Our target is a DNA transposition protein from Betaproteobacteria, possibly a single domain of it: MKLEQVEYLLPEMARLIATLIGLPRTLSLIEAWGGTTFPVSKNKRRDGQIRYDALAEVVGVEAADILTRHFGGEVLAIPRCAAAMREVRDRMIRAEFDAMTREHAALFAANQLARKYQMTERNVWLVLKKADQLADSTQPALF

Our starting binder is this nanobody: EVQLVESGGGLVQAGGSLRLSCVASGIISSSDSLAWYRQPPGNERDWVATIWLSTTRYADSVKGRFTVSRDNAKNTLYLQMNSLEPEDTATYYCWDTDNNIWGQGTLVTVSS

Predicted starting complex, target first:
């Protein structure tokens, strides 16, 4: 599957949220609350402030503001699709690493990808190494 | 570090057209979600349009009038704005959502 086709692994709501706040923050939201509903408050009075603070802790203040403005007054059905979203992320990481390492050192590329995707550098390297292990598919994961 | 620079803003009469450009300097992935937002005078930023992979999405207020596109070879995001209305007056920003990097904006003024 070409990288441009991976978005079709995702439910429509996940694609909409990723459009608004980007894949890394959408994955954080799905990992935290996938399969649940989240009432998005129009205002920050008592209960609305609690919900906003919880949202901002997961996705950051800027993304929380965007979601509040777009979905305020609605109930957001958060898809249960973390595995599919991680697969999309991992394909993006592998493609971006290959592109970056044409002109940059591998350590620099891994560092930048870790920051972008809100992961440890160790986990970035595991994503890159896992593609080689999947080619050999009969071996258990080393970790 | 990625920087985004918008251009193409200006003064235009209602019914006119403008094409905005957003040029990235640095590493930007062809798979990043790239968006246009606008901030009308005295108001908060509103989403306008986004391109992610093969998909484009538009705010209802601009559907049929605005077209977002990207040229990955030039690291450039475009917004073609047709049938402009005074309500489209705003500072237009591009945003790389995945890297969380905003441009500095370009002003569009639509006179009646």

The site is mostly helical. The nanobody's CDR1 loop faces target Met92, Glu96 and Lys116, CDR2 lies along the target's stretch from Glu7 to Thr19, and CDR3 reaches target Arg25, Glu62 and Ile66. Numbering runs sequentially along each chain and follows no antibody scheme. Every structure and binding change here is computed, and none has been measured.

We begin by changing the binder's threonine 97 to valine, and the calculation favors it. This CDR3 threonine makes a backbone hydrogen bond to target Arg25, whereas valine rests against target Ile21. Trading a hydroxyl for a methyl probably suits that nonpolar neighbor. We carry Val97 forward.

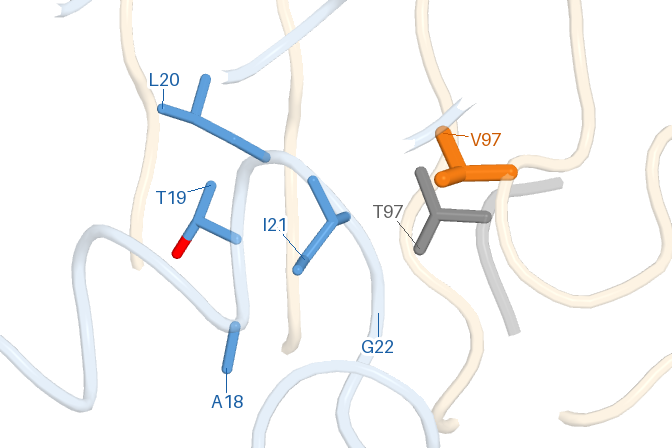
Threonine 97 to valine, with the old side chain gray, the new one orange, and target residues Ala18 through Gly22 blue. Dashes in these pictures mark polar contacts in a single prediction; a bond that most other predictions lack is treated as absent in the text.

In CDR2, we take tryptophan 52 to phenylalanine and get a far poorer predicted binder. Tryptophan lies against target Glu7, Leu10, Ala18, Thr19 and Leu23. The smaller ring loses Glu7 and Leu10, apparently leaving the space underfilled, and binder Ser31 also loses its hydrogen bond to target Glu96.

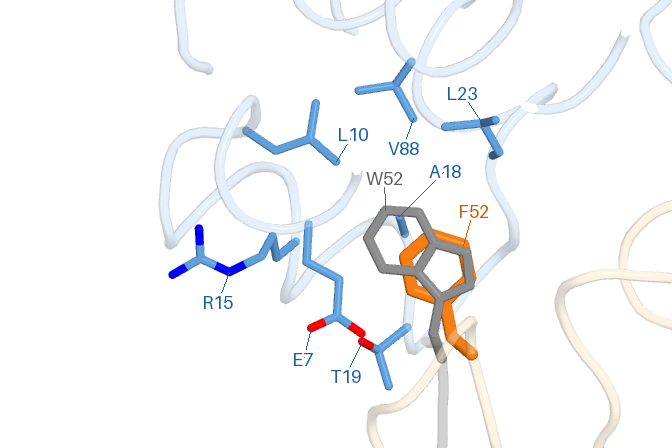
Tryptophan 52 to phenylalanine, among target Glu7, Leu10, Ala18, Thr19 and Leu23.

The next mutant combines serine 33 to asparagine in CDR1 with valine 97 to phenylalanine and aspartate 98 to tyrosine in CDR3. It comes out behind in the prediction. Asn33 adds a hydrogen bond to the target backbone at Ala18, Phe97 spreads from target Ile21 toward Glu62 and Ile66, and Tyr98 bonds to the backbone of target Leu23. Binder Trp52 does lose target Leu10, but these mostly richer contacts don't explain the setback.

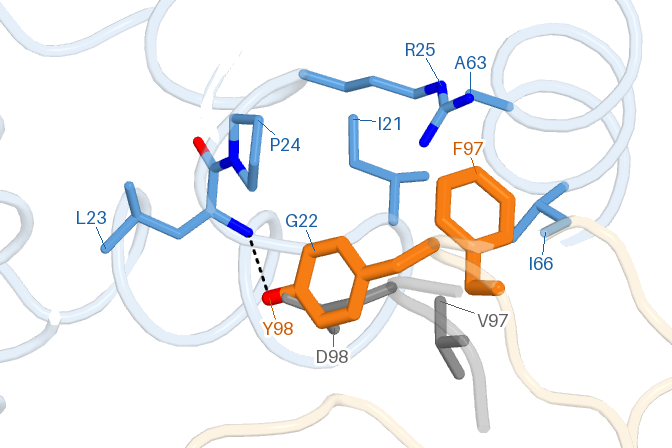
Valine 97 to phenylalanine and aspartate 98 to tyrosine, beside target Ile21 through Arg25, Ala63 and Ile66.

Now take arginine 57 to phenylalanine, in CDR2. The modelled interface deteriorates sharply. Arginine leans on target Leu16, while the ring meets target Arg15 and Thr19 instead. A broad, rigid side chain may be unable to settle against the leucine.

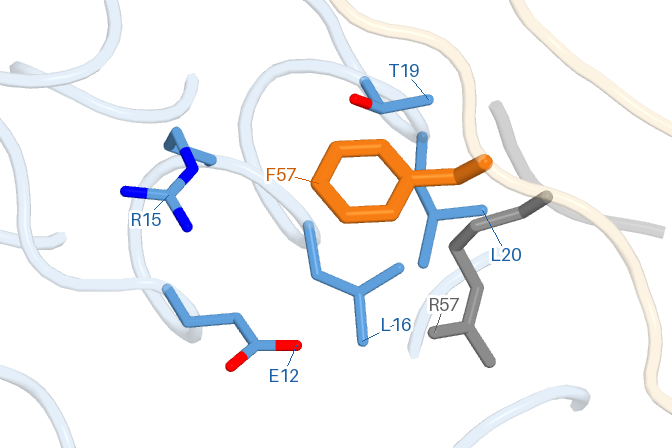
Arginine 57 to phenylalanine, near target Arg15, Leu16 and Thr19.

In the same loop, threonine 55 to tyrosine is predicted to be very damaging. Threonine's hydrogen bond to target Glu7 gives way to one with target Arg15, and the ring lies against both residues and Thr19. Binder Trp52 meanwhile loses touch with Glu7, which suggests that the tyrosine crowds it.

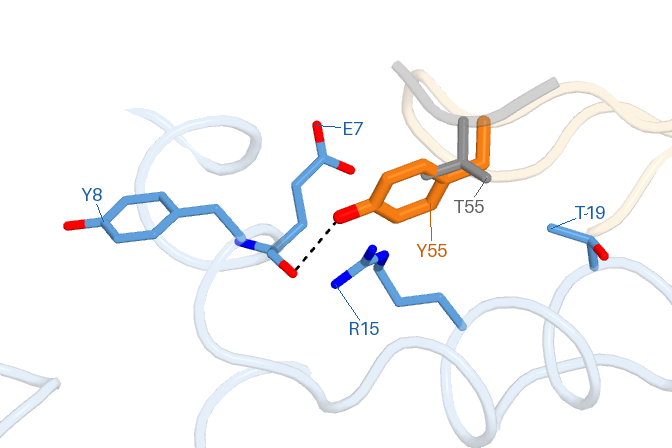
Threonine 55 to tyrosine, with target Glu7, Tyr8, Arg15 and Thr19.

What about tryptophan 52 to methionine? It is strongly disfavored by the calculation. The mutant cannot be placed reliably on the target, so we have no new contacts to read. A slim, flexible chain is presumably a poor substitute for a ring system spanning target Glu7, Leu10 and Leu23.

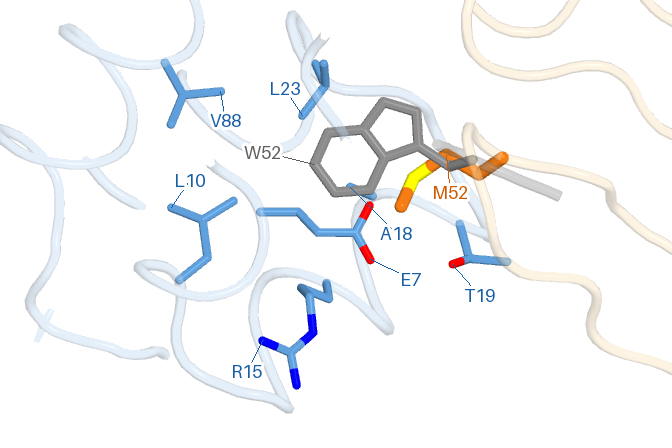
Tryptophan 52 to methionine, among target Glu7, Leu10, Ala18 and Leu23.

Next come aspartate 32 to valine in CDR1, with aspartate 98 to threonine and asparagine 100 to phenylalanine in CDR3. Together they fall far behind in the prediction. Val32 gives up the salt bridge to target Lys116, Phe100 trades a hydrogen bond to target Glu62 for packing around it, and binder Ser33 loses its bond to the backbone of target Thr19. Thr98 gains a backbone hydrogen bond to target Arg25. The polar losses may outweigh the gains, though we can't blame any single replacement.

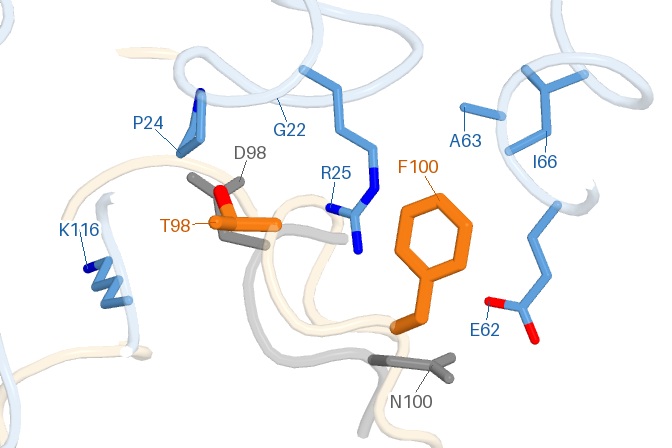
Aspartate 98 to threonine and asparagine 100 to phenylalanine, near target Pro24, Arg25, Glu62 and Lys116.

Changing arginine 57 to valine gives a better predicted binder. Valine keeps the contact with target Leu16 and adds target Thr19. Since phenylalanine fares badly here, the benefit seems to require compactness as well as nonpolar character. Val57 joins Val97 in the best design so far.

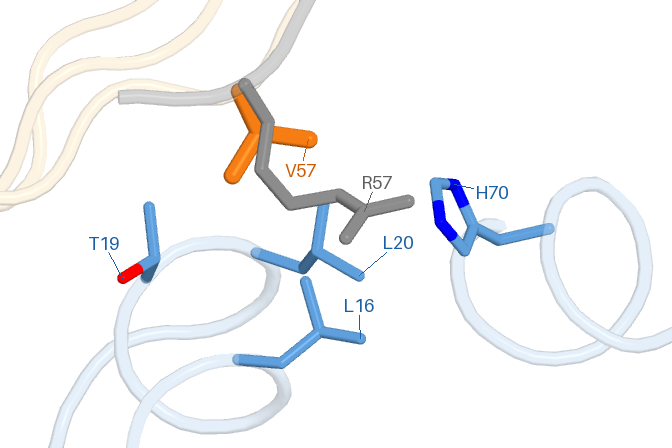
Arginine 57 to valine, with target Leu16, Thr19, Leu20 and His70.

Back in CDR1, aspartate 32 to asparagine is predicted to be tolerated, with essentially no change. The salt bridge to target Lys116 becomes a hydrogen bond, the like-charge pairing with target Glu96 disappears, and binder Asp98 forms its own salt bridge to that lysine. These effects plausibly cancel, and we keep Asp32.

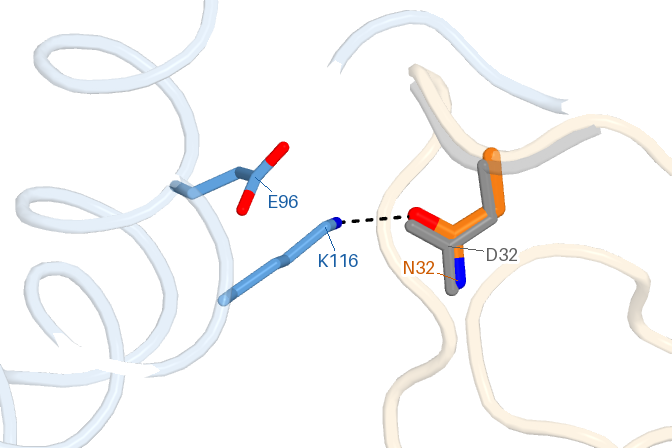
Aspartate 32 to asparagine, beside target Glu96 and Lys116.

Another mutant alters all three loops: serine 31 to phenylalanine, leucine 53 to proline and asparagine 100 to phenylalanine. The calculation heavily disfavors it. The original Ser31 and Asn100 hydrogen-bond to target Glu96 and Glu62 respectively, and Leu53 rests on target Leu3 and Glu7. Phenylalanine cannot supply such side-chain bonds, and proline may distort CDR2, but no dependable bound arrangement emerges to test either idea.

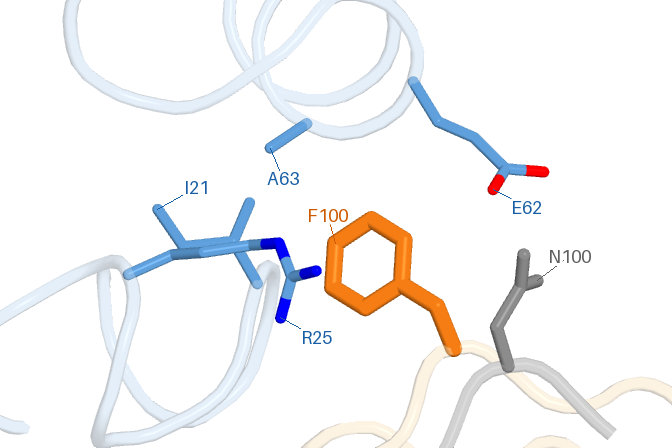
Asparagine 100 to phenylalanine, near target Ile21, Arg25, Glu62 and Ala63.

With aspartate 98 to lysine, in CDR3, the modelled interface deteriorates greatly. Both side chains touch target Lys116, so placing one positive charge beside another is the likely problem. Binder Ser29 and Ser31 gain hydrogen bonds to Lys116, while framework Trp47 loses target Leu20.

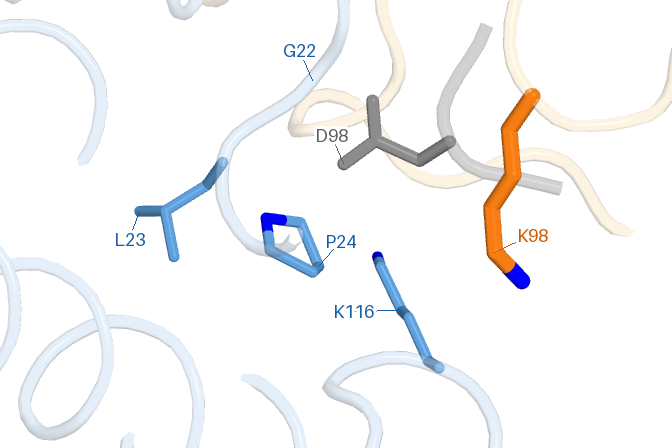
Aspartate 98 to lysine, with target Gly22, Leu23, Pro24 and Lys116.

We then combine aspartate 32 to tryptophan, serine 33 to glycine and leucine 53 to phenylalanine, across CDR1 and CDR2. This is a much poorer predicted binder. It removes the side chains that pair with target Lys116, bond to the target backbone at Ala18 and Thr19, and rest on target Leu3 and Glu7. Its placement is too uncertain to show what the new residues do.

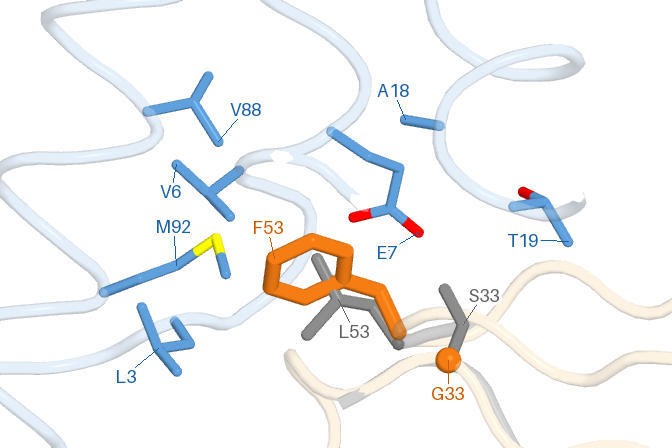
Leucine 53 to phenylalanine and serine 33 to glycine, laid onto the earlier design's pose near target Leu3, Glu7, Ala18 and Thr19.

Now consider isoleucine 27 to leucine, threonine 55 to serine and asparagine 100 to histidine, one in each loop. The combination is predicted to be advantageous. Where Ile27 only grazes target Glu103 and His104, leucine settles against target Phe108 and Gln112. Ser55 turns a glancing contact with target Thr19 into a hydrogen bond, and His100 keeps the bond to target Glu62 while adding one to target Arg25. Any of these might offset binder Ser29's lost bond to target Glu96. All three enter the best design so far.

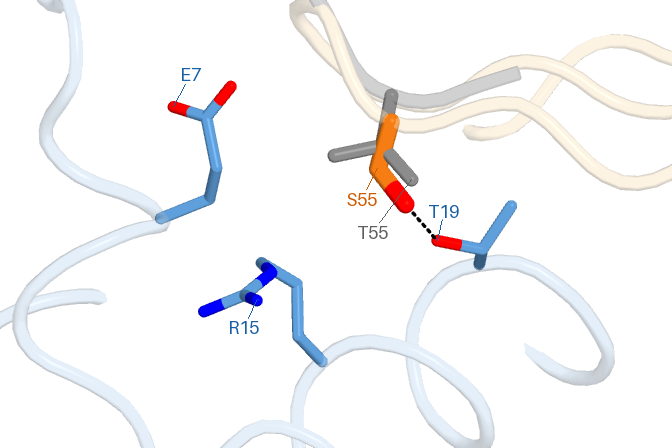
Threonine 55 to serine, beside target Glu7, Arg15 and Thr19.

In CDR2, valine 57 to alanine is disfavored by the calculation. Valine now sits against target Leu16, Thr19 and Leu20, which alanine scarcely reaches. If phenylalanine is too bulky for this patch, alanine appears too small.

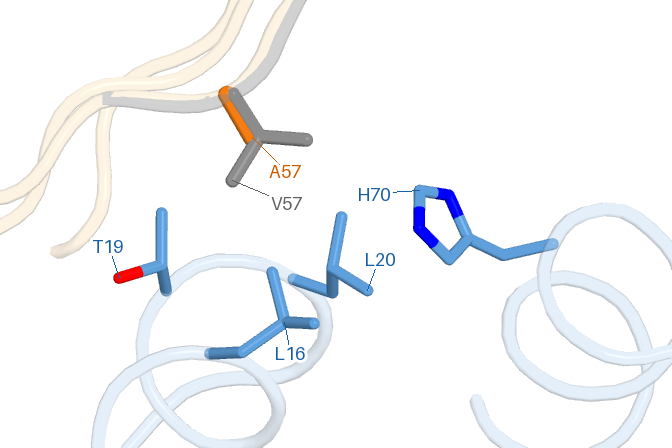
Valine 57 to alanine, with target Leu16, Thr19, Leu20 and His70.

Nearby, serine 54 to aspartate comes out far behind in the prediction. Serine hydrogen-bonds to target Glu7 through both backbone and side chain. Aspartate loses both bonds and merely brushes target Leu3, and binder Trp52 also parts from Glu7. Repulsion between the carboxylates is a reasonable explanation.

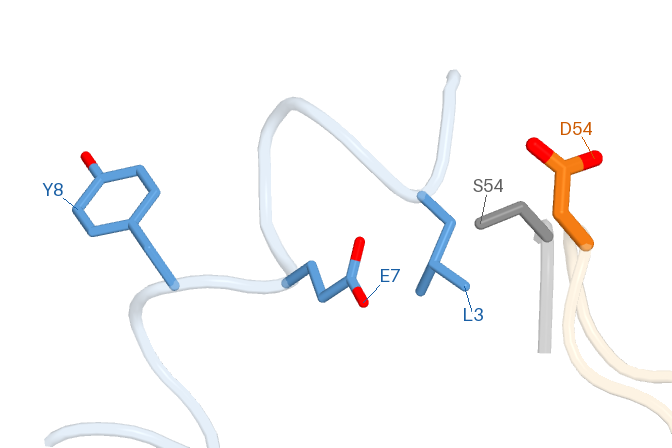
Serine 54 to aspartate, near target Leu3, Glu7 and Tyr8.

When we combine serine 31 to alanine, serine 33 to asparagine and serine 55 to asparagine, the modelled interface deteriorates. Ala31 still touches target Met92 and Glu96 but cannot hydrogen-bond to the glutamate. Asn33 preserves the bonds to the target backbone, while Asn55 exchanges its bond to target Thr19 for contact with target Arg15. The missing hydrogen bonds may be responsible, though we can't separate their effects.

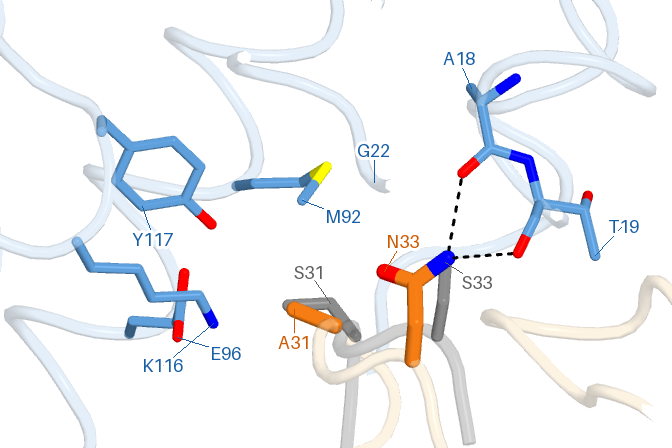
Serine 31 to alanine and serine 33 to asparagine, with target Ala18, Thr19, Met92 and Glu96.

So the best design overall carries Leu27, Ser55, Val57, Val97 and His100. It is a far better predicted binder than our starting nanobody, and its interface is modelled with confidence.

Here is its sequence: EVQLVESGGGLVQAGGSLRLSCVASGLISSSDSLAWYRQPPGNERDWVATIWLSSTVYADSVKGRFTVSRDNAKNTLYLQMNSLEPEDTATYYCWDVDNHIWGQGTLVTVSS

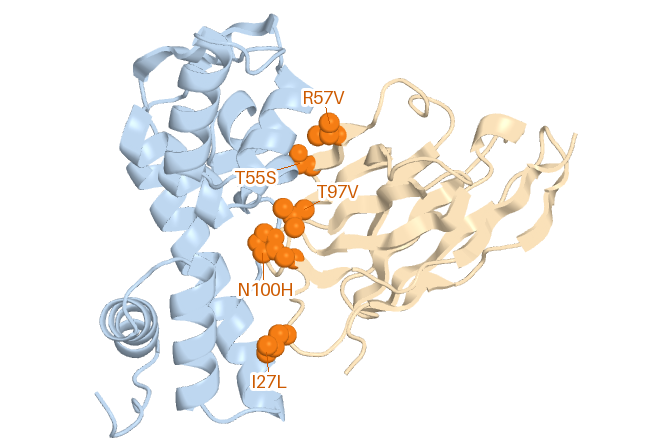
The whole final complex, with the target pale blue, the binder pale orange, and side chains that differ from the start as orange spheres.

What does this target want from a binder? In CDR2, the predictions favor tryptophan at 52, whose broad ring reaches target Leu10, Ala18, Leu23, Val88 and Met92, and serine at 54 to hydrogen-bond with target Glu7. They favor compact, nonpolar valines at 57, against target Leu16, Thr19 and Leu20, and at 97, against target Ile21.

Around these, the preferred design has small hydrogen-bonding side chains at binder positions 31, 33 and 55, histidine at 100 and leucine at 27, although those positions are tested only in combinations. Facing target Lys116, position 32 accepts aspartate or asparagine, and position 98 does much better with aspartate than lysine.

The predictions argue against shrinking binder Trp52, against aromatic rings at 55 or 57, against alanine at 57, and against introducing like charges beside target Glu7 or Lys116. Be wary, too, of adding bulk just to gain contacts: every mutant here that introduces phenylalanine, tyrosine or tryptophan is a poorer predicted binder.